Side-chain changes in a minibinder against ribonuclease VapC

The target is VapC, a ribonuclease from Pseudomonadota bacteria. The site is a mostly helical surface, with adjoining loops, where small nonpolar side chains lie among charged ones.

Target sequence: MACLLDTDVLIHLRDGDTVIADKVAALDEAVLMSIVSRLELEGGVYREPAYAHVRRARLDAILAAVPTIAFDDEAAAAYGAIVASAGYSRRKLLDRMIAAQALVHRASLATTNGDDYGDVPGLRLLKW

Starting binder sequence: MKKIKKIMKEFAKRLEKKVGKKSSPESFNKFFLKFIIELSSKVIISSKDVKEIKDILYNKFIKK

Co-folded model of the target and the binder:
């Protein structure tokens, strides 16, 4: 079984959180990240110029260490099933795309904000 | 770079101790990421440094 790292976990890594880094290193499962999370992380690297250098270096380390999974037709169908079950919400679009990828890959989702995913049936959460 | 090389030697000893002379690419990647997070809190490193560090450590522990 694989473990998909949620965007907030990856942000903690990008920002130098050694507690989160230890938790990732302790996982027995294959570790993955979403292309959606990469999009958010890339956007955040240059938001604060003072931190851009270290954020770039850490993000490149994350990308070199953690495979990024694409968002494909199967994930799009799983996203549709989430909406059918929980109702449409523009605010939750990105979270639900990541959850759909976790469902398709039969992966647990590691997150520090598990409450964001309470309306996704069948999603296995690893709350950190 | 002299300080980074010393730290890489210490990391290499830690990794070898934990997994022996060889490690899987998966275990290497997790420890490499942890190492970069720890190092980047102590020393200024660039993306070029990250790539160089990975190449050196990967060749030592995965590729022969």
């Amino acid at each position: 079984m694989a473990c998909l790292l949620d965007t907030d976990v990856l942000i903690h890594l990008r920002d130098g959180d050694t507690v989160i880094a230890d938790k990732v290193a302790a996982l027995d499962e294959a570790v993955l990240m979403s292309i959606v999370s990469r999009l958010e992380l890339e956007g955040g690297v240059y938001r604060e110029p003072a931190y851009a250098h270290v954020r770039r270096a850490r993000l490149d380390a994350i990308l070199a260490a953690v495979p990024t999974i694409a968002f494909d037709d199967e994930a799009a169908a799983a996203y549709g099933a989430i909406v059918a079950s929980a109702g449409y919400s523009r605010r939750k679009l990105l979270d639900r795309m990541i959850a759909a990828q976790a469902l398709v890959h039969r992966a647990s989702l590691a997150t520090t904000n598990g409450d964001d995913y309470g309306d996704v049936p069948g999603l296995r959460l690893l709350k950190w | 770079m002299k300080k980074i090389k010393k730290i890489m030697k210490e990391f290499a000893k830690r990794l070898e101790k934990k997994v022996g002379k060889k490690s899987s690419p998966e275990s290497f990647n997790k420890f490499f990421l942890k190492f970069i997070i720890e190092l980047s809190s102590k020393v200024i490193i660039s993306s070029k440094d990250v790539k160089e560090i990975k190449d050196i450590l990967y060749n030592k522990f995965i590729k022969k």

The 64-residue binder meets this surface mainly through its second and third helices. All structures and outcomes here come from computer models of the complex, and none is measured. Every change is to the binder, and each trial is built on and compared with the running best.

The first trial puts glutamine in place of Lys30 and asparagine in place of Ser46, and computed binding goes down sharply. Lys30 hydrogen-bonds to the backbone of target Leu27 and Glu29, whereas the shorter, uncharged glutamine keeps only the bond to Glu29. Position 46 is marginal with either side chain, so the lost bond is a plausible cause.

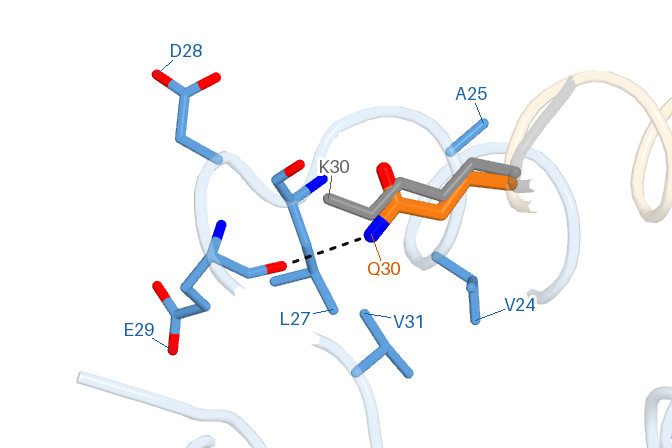
Glutamine (orange) in place of Lys30 (gray), with target residues in blue, including Leu27, Glu29 and Val31. Dashes in these pictures mark polar contacts in a single prediction; the description keeps to bonds found in a majority of the models.

Tryptophan in place of Ser40 is predicted to destabilize the complex greatly. The serine hydrogen-bonds to target Arg58. Tryptophan keeps a bond through its backbone and reaches target Arg14 and Ala61, but binder Leu33 and Ile37 lose their packing on target Ala61 and Arg58, respectively. The large ring probably displaces its neighbors.

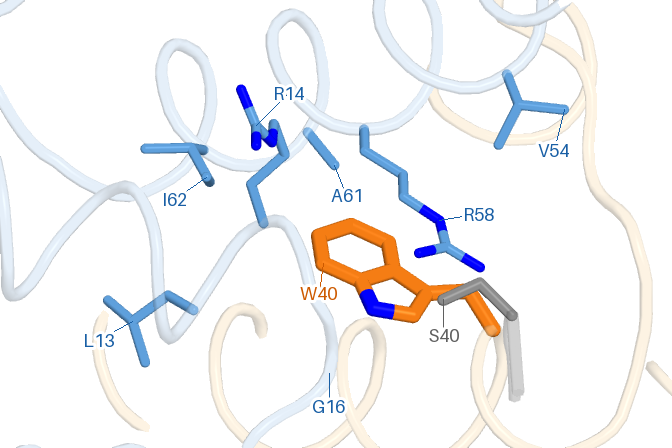
Tryptophan in place of Ser40, with target Arg14, Arg58 and Ala61.

With tyrosine in place of Lys54, in the third helix, computed binding goes up. Tyrosine retains the hydrogen bond to the backbone of target Ala64 and also packs against that residue, while binder Lys51 gains a salt bridge to target Asp60. This design becomes the running best.

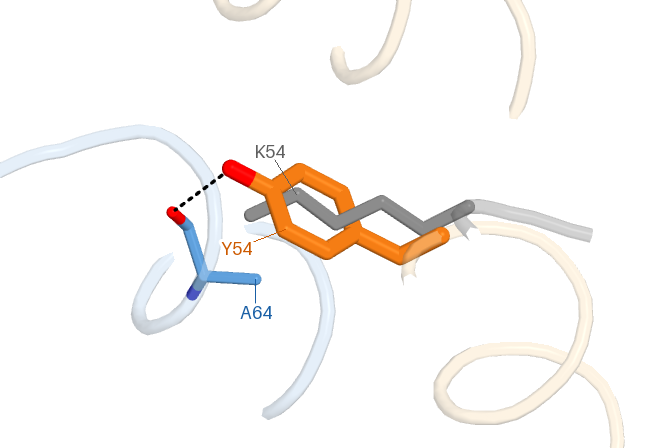
Tyrosine in place of Lys54, with target Ala64.

Aspartate in place of both Lys22 and Ile44, two loop residues, is expected to enhance affinity. Ile44 only grazes target His53, whereas aspartate hydrogen-bonds to it. Binder position 22 has no lasting contact before or after, so the new bond is the likelier explanation, though it is not tested alone. Both changes are carried forward.

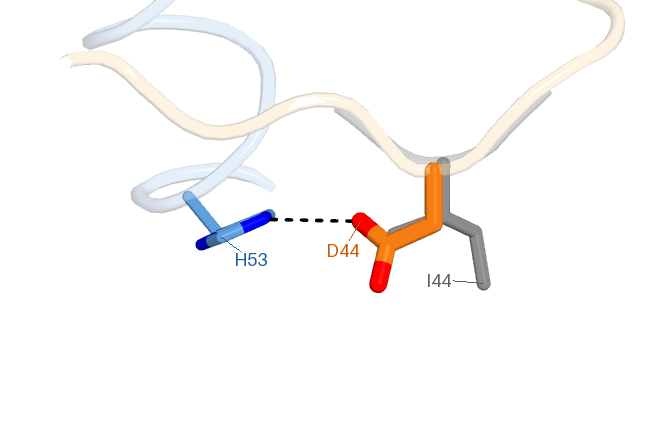
Aspartate in place of Ile44, with target His53.

The next trial combines tryptophan in place of Asn29, leucine in place of Lys30 and asparagine in place of Ser47, and is predicted to be very damaging. The variant has no reliably modelled position on the target. Leucine cannot make the side-chain hydrogen bonds of Lys30, and the other changes alter contacts with target Ala65 and Asp60, but the effects cannot be separated.

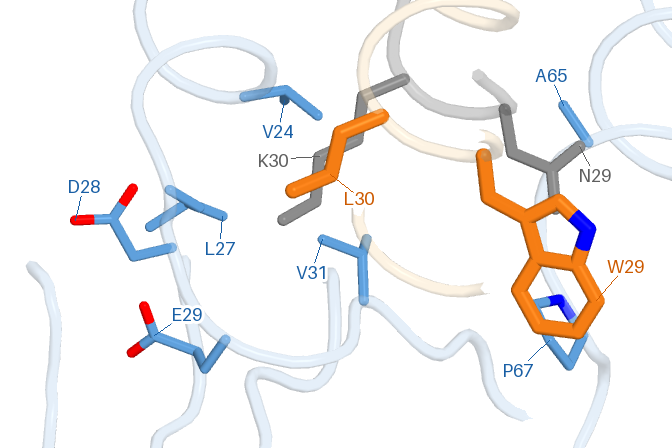
Tryptophan in place of Asn29 and leucine in place of Lys30, with target Leu27, Glu29 and Ala65.

Isoleucine in place of Leu33 with histidine in place of Ser41 is predicted to be tolerated, leaving binding about level. Isoleucine keeps target Ile62 and trades Ala61 for Leu13 and Ala65. Histidine adds a hydrogen bond to the backbone of target Gly16, but binder Ile37 comes off target Arg58. Gains and losses may cancel, and neither change is kept.

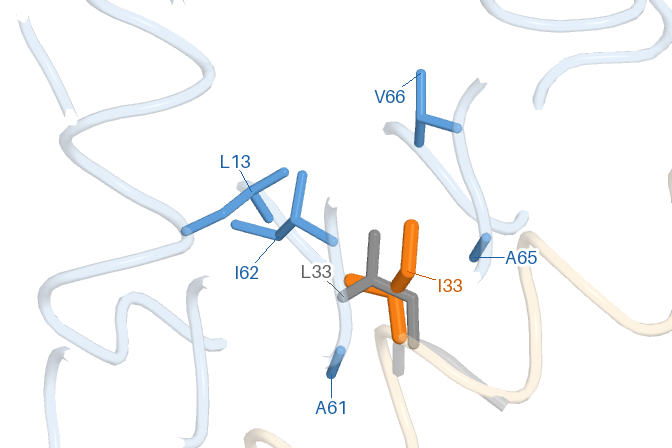
Isoleucine in place of Leu33, with target Leu13, Ala61, Ile62 and Ala65.

Alanine in place of Asn29, leucine in place of Lys34 and threonine in place of Glu38 are together expected to hurt. Alanine still touches target Ala65, and threonine removes a negative charge near target Asp22. However, leucine gives up the salt bridge to that aspartate, and binder Lys51 loses its own to target Asp60. These losses may outweigh the relieved repulsion.

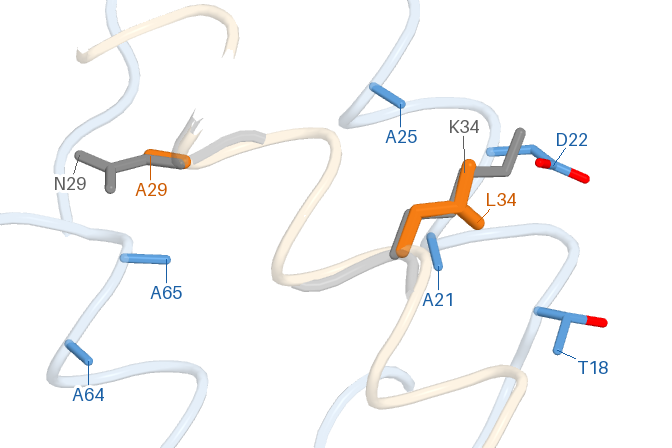
Alanine in place of Asn29 and leucine in place of Lys34, with target Asp22, Ala25 and Ala65.

With tyrosine in place of Ile37, aspartate in place of Ser47 and glycine in place of Lys51, computed binding falls steeply, and the binder's placement becomes uncertain. Tyrosine may crowd the space Ile37 fills among target Gly16, Thr18, Ala21 and Arg58. The other changes put a negative charge beside target Asp60 and remove its salt-bridge partner.

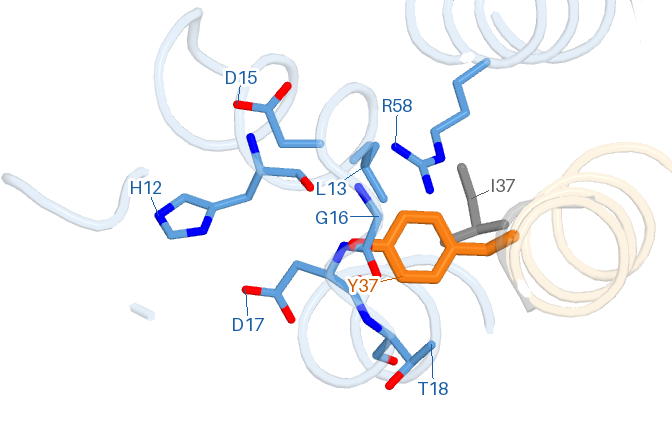
Tyrosine in place of Ile37, overlaid on the earlier design's pose, with target Gly16, Thr18 and Arg58.

Restoring lysine in place of Tyr54 is expected to reduce affinity. Here lysine both bonds to and packs on target Ala64, as tyrosine does, but the salt bridge from binder Lys51 to target Asp60 disappears. Tyrosine's advantage may therefore lie in how it seats the third helix, and it stays.

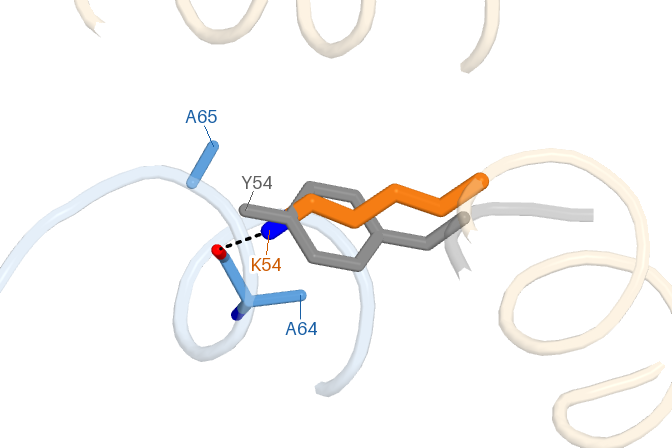
Lysine in place of Tyr54, with target Ala64 and Ala65.

Proline in place of Glu38, leucine in place of Ile45 and valine in place of Ser46 are predicted to destabilize the complex severely. The two loop positions remain peripheral, and the repulsion from target Asp22 is gone. Proline probably distorts the second helix, since binder Leu33 and Ile36 both leave target Ala61.

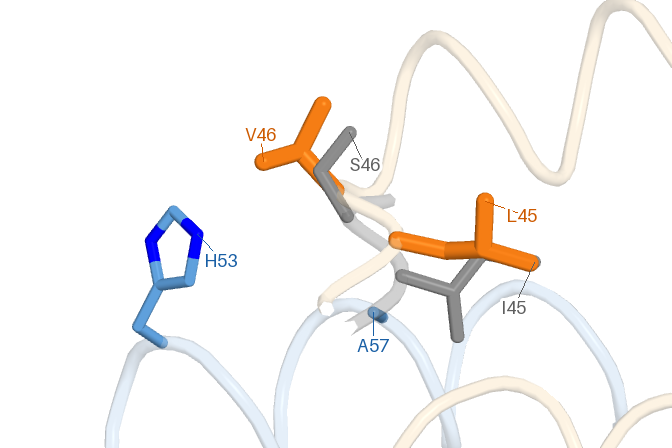
Leucine in place of Ile45 and valine in place of Ser46, with target His53 and Ala57.

Phenylalanine in place of Leu33 with aspartate in place of Ser40 is expected to hurt badly. No dependable complex emerges, so the new contacts are unknown. Aspartate could in principle pair with target Arg58, but either it or the aromatic ring, at target Ala61 and Ile62, may fit poorly.

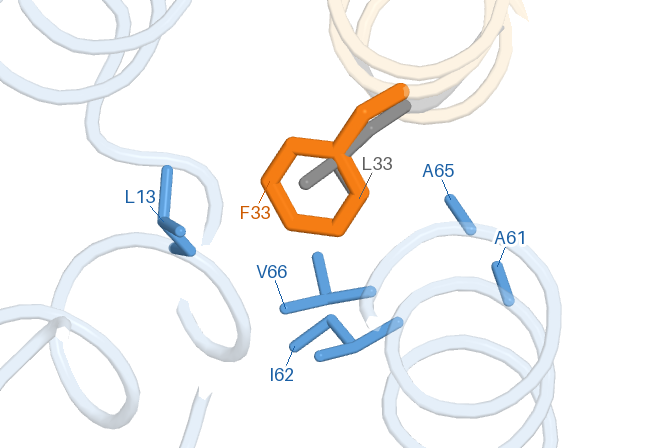
Phenylalanine in place of Leu33, with target Leu13, Ala61 and Ile62.

Valine in place of Leu33 and serine in place of Ile36 send computed binding far down. Valine contacts target Leu13 instead of Ala61 and Ile62, and serine scarcely reaches Ala61. Binder Ile37 also loses target Ala21 and Arg58. The smaller side chains seem to leave this nonpolar patch poorly covered.

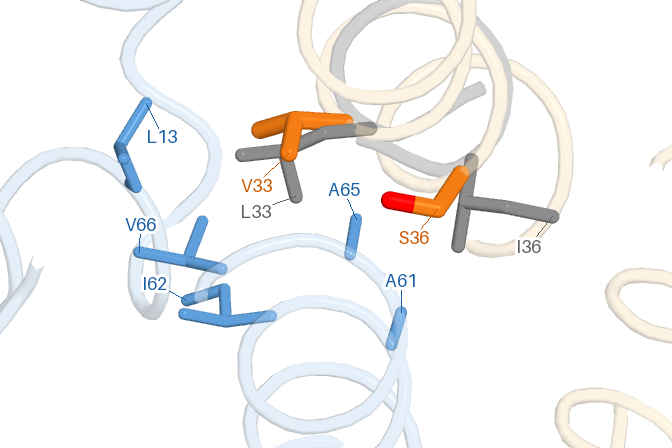
Valine in place of Leu33 and serine in place of Ile36, with target Leu13, Ala61 and Ile62.

Arginine in place of both Glu26 and Lys30 is expected to reduce affinity. Arg30 keeps both hydrogen bonds to the target backbone and adds packing, while Arg26 settles against target Glu29 and Ala30. Binder Ser47 loses touch with target Arg56, but the contacts offer no clear explanation.

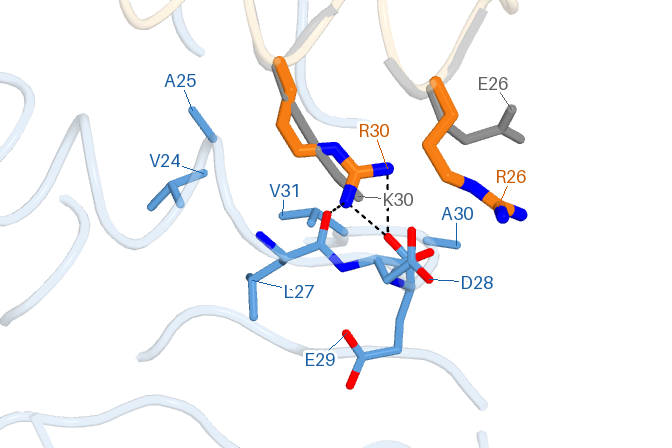
Arginine in place of Glu26 and Lys30, with target Leu27, Glu29, Ala30 and Val31.

Tryptophan in place of Phe32 is predicted to be highly damaging. Phenylalanine rests on target Ala61, whereas tryptophan only brushes Ala61 and Ala65. The larger ring may fit poorly, although so small a shift in contacts hardly explains the size of the effect.

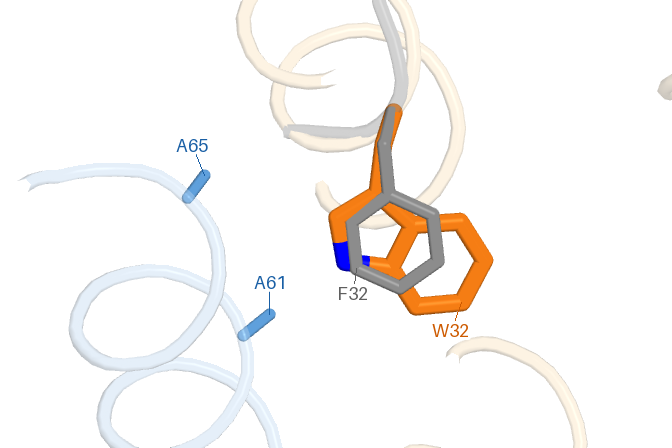
Tryptophan in place of Phe32, with target Ala61 and Ala65.

Valine in place of Ser23, asparagine in place of Ser41 and tyrosine in place of Phe61 are predicted to stabilize the complex. Ser41 hardly meets target Arg58, but the longer asparagine, able to donate and accept hydrogen bonds, links Arg58 and the backbone of target Gly16. The other two positions stay clear of the target, making asparagine the likely but unproven source of the gain. All three join the running best.

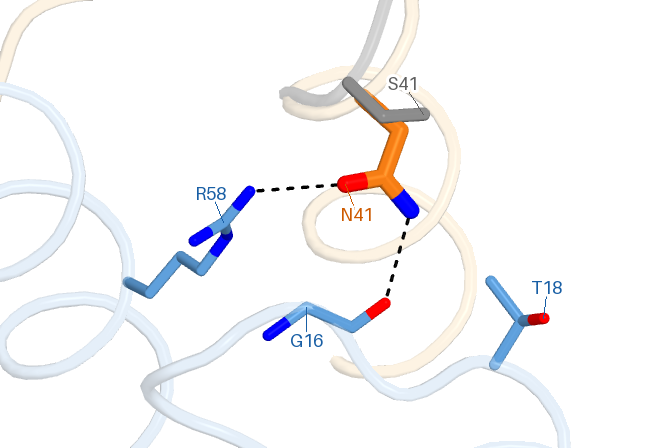
Asparagine in place of Ser41, with target Gly16, Thr18 and Arg58.

With isoleucine in place of Lys30 and proline in place of Val50, computed binding drops heavily. Isoleucine packs on target Val24, Ala25 and Val31 but loses both hydrogen bonds. Proline abandons target Ala57 and Ala61 and may bend the third helix, as binder Asp44 and Ser47 also lose their bonds to target His53 and Asp60.

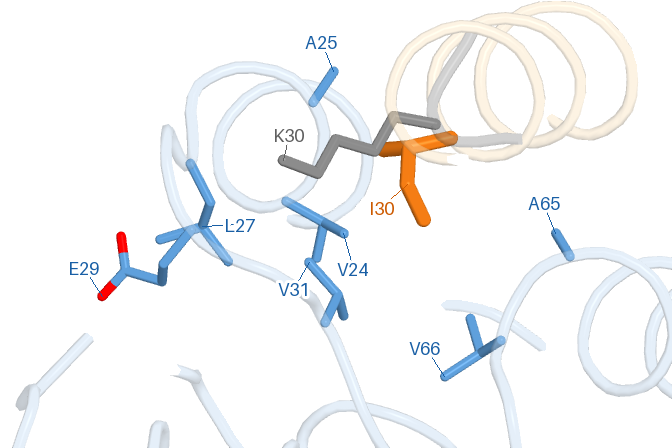
Isoleucine in place of Lys30, with target Val24, Ala25, Leu27, Glu29 and Val31.

The best design overall carries Asp22, Val23, Asn41, Asp44, Tyr54 and Tyr61. It has a confidently modelled interface and is predicted to bind far better than the starting design.

Final binder sequence: MKKIKKIMKEFAKRLEKKVGKDVSPESFNKFFLKFIIELSNKVDISSKDVKEIYDILYNKYIKK

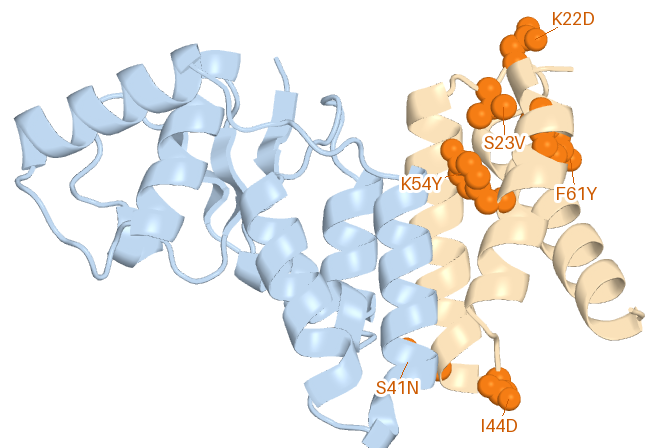
The final complex, with the target in pale blue, the binder in pale orange and side chains that differ from the start as orange spheres.

For this target, the predictions favor a close-fitting nonpolar center, with binder Phe32, Leu33, Ile36 and Val50 around target Ala61, and binder Ile37 against target Ala21 and Arg58. Around it they favor hydrogen-bonding side chains: a small serine at 40 and asparagine at 41 for target Arg58, aspartate at 44 for target His53, serine at 47 for target Asp60, and tyrosine at 54 for target Ala64. Lysines suit binder positions 30, 34 and 51, facing the target's loop backbone, Asp22 and Asp60, respectively. The predictions disfavor tryptophan at 32 or 40. With less certainty, because those changes come in groups, they also disfavor shrinking or enlarging the central nonpolar residues, replacing the three lysines, and putting proline in either contacting helix.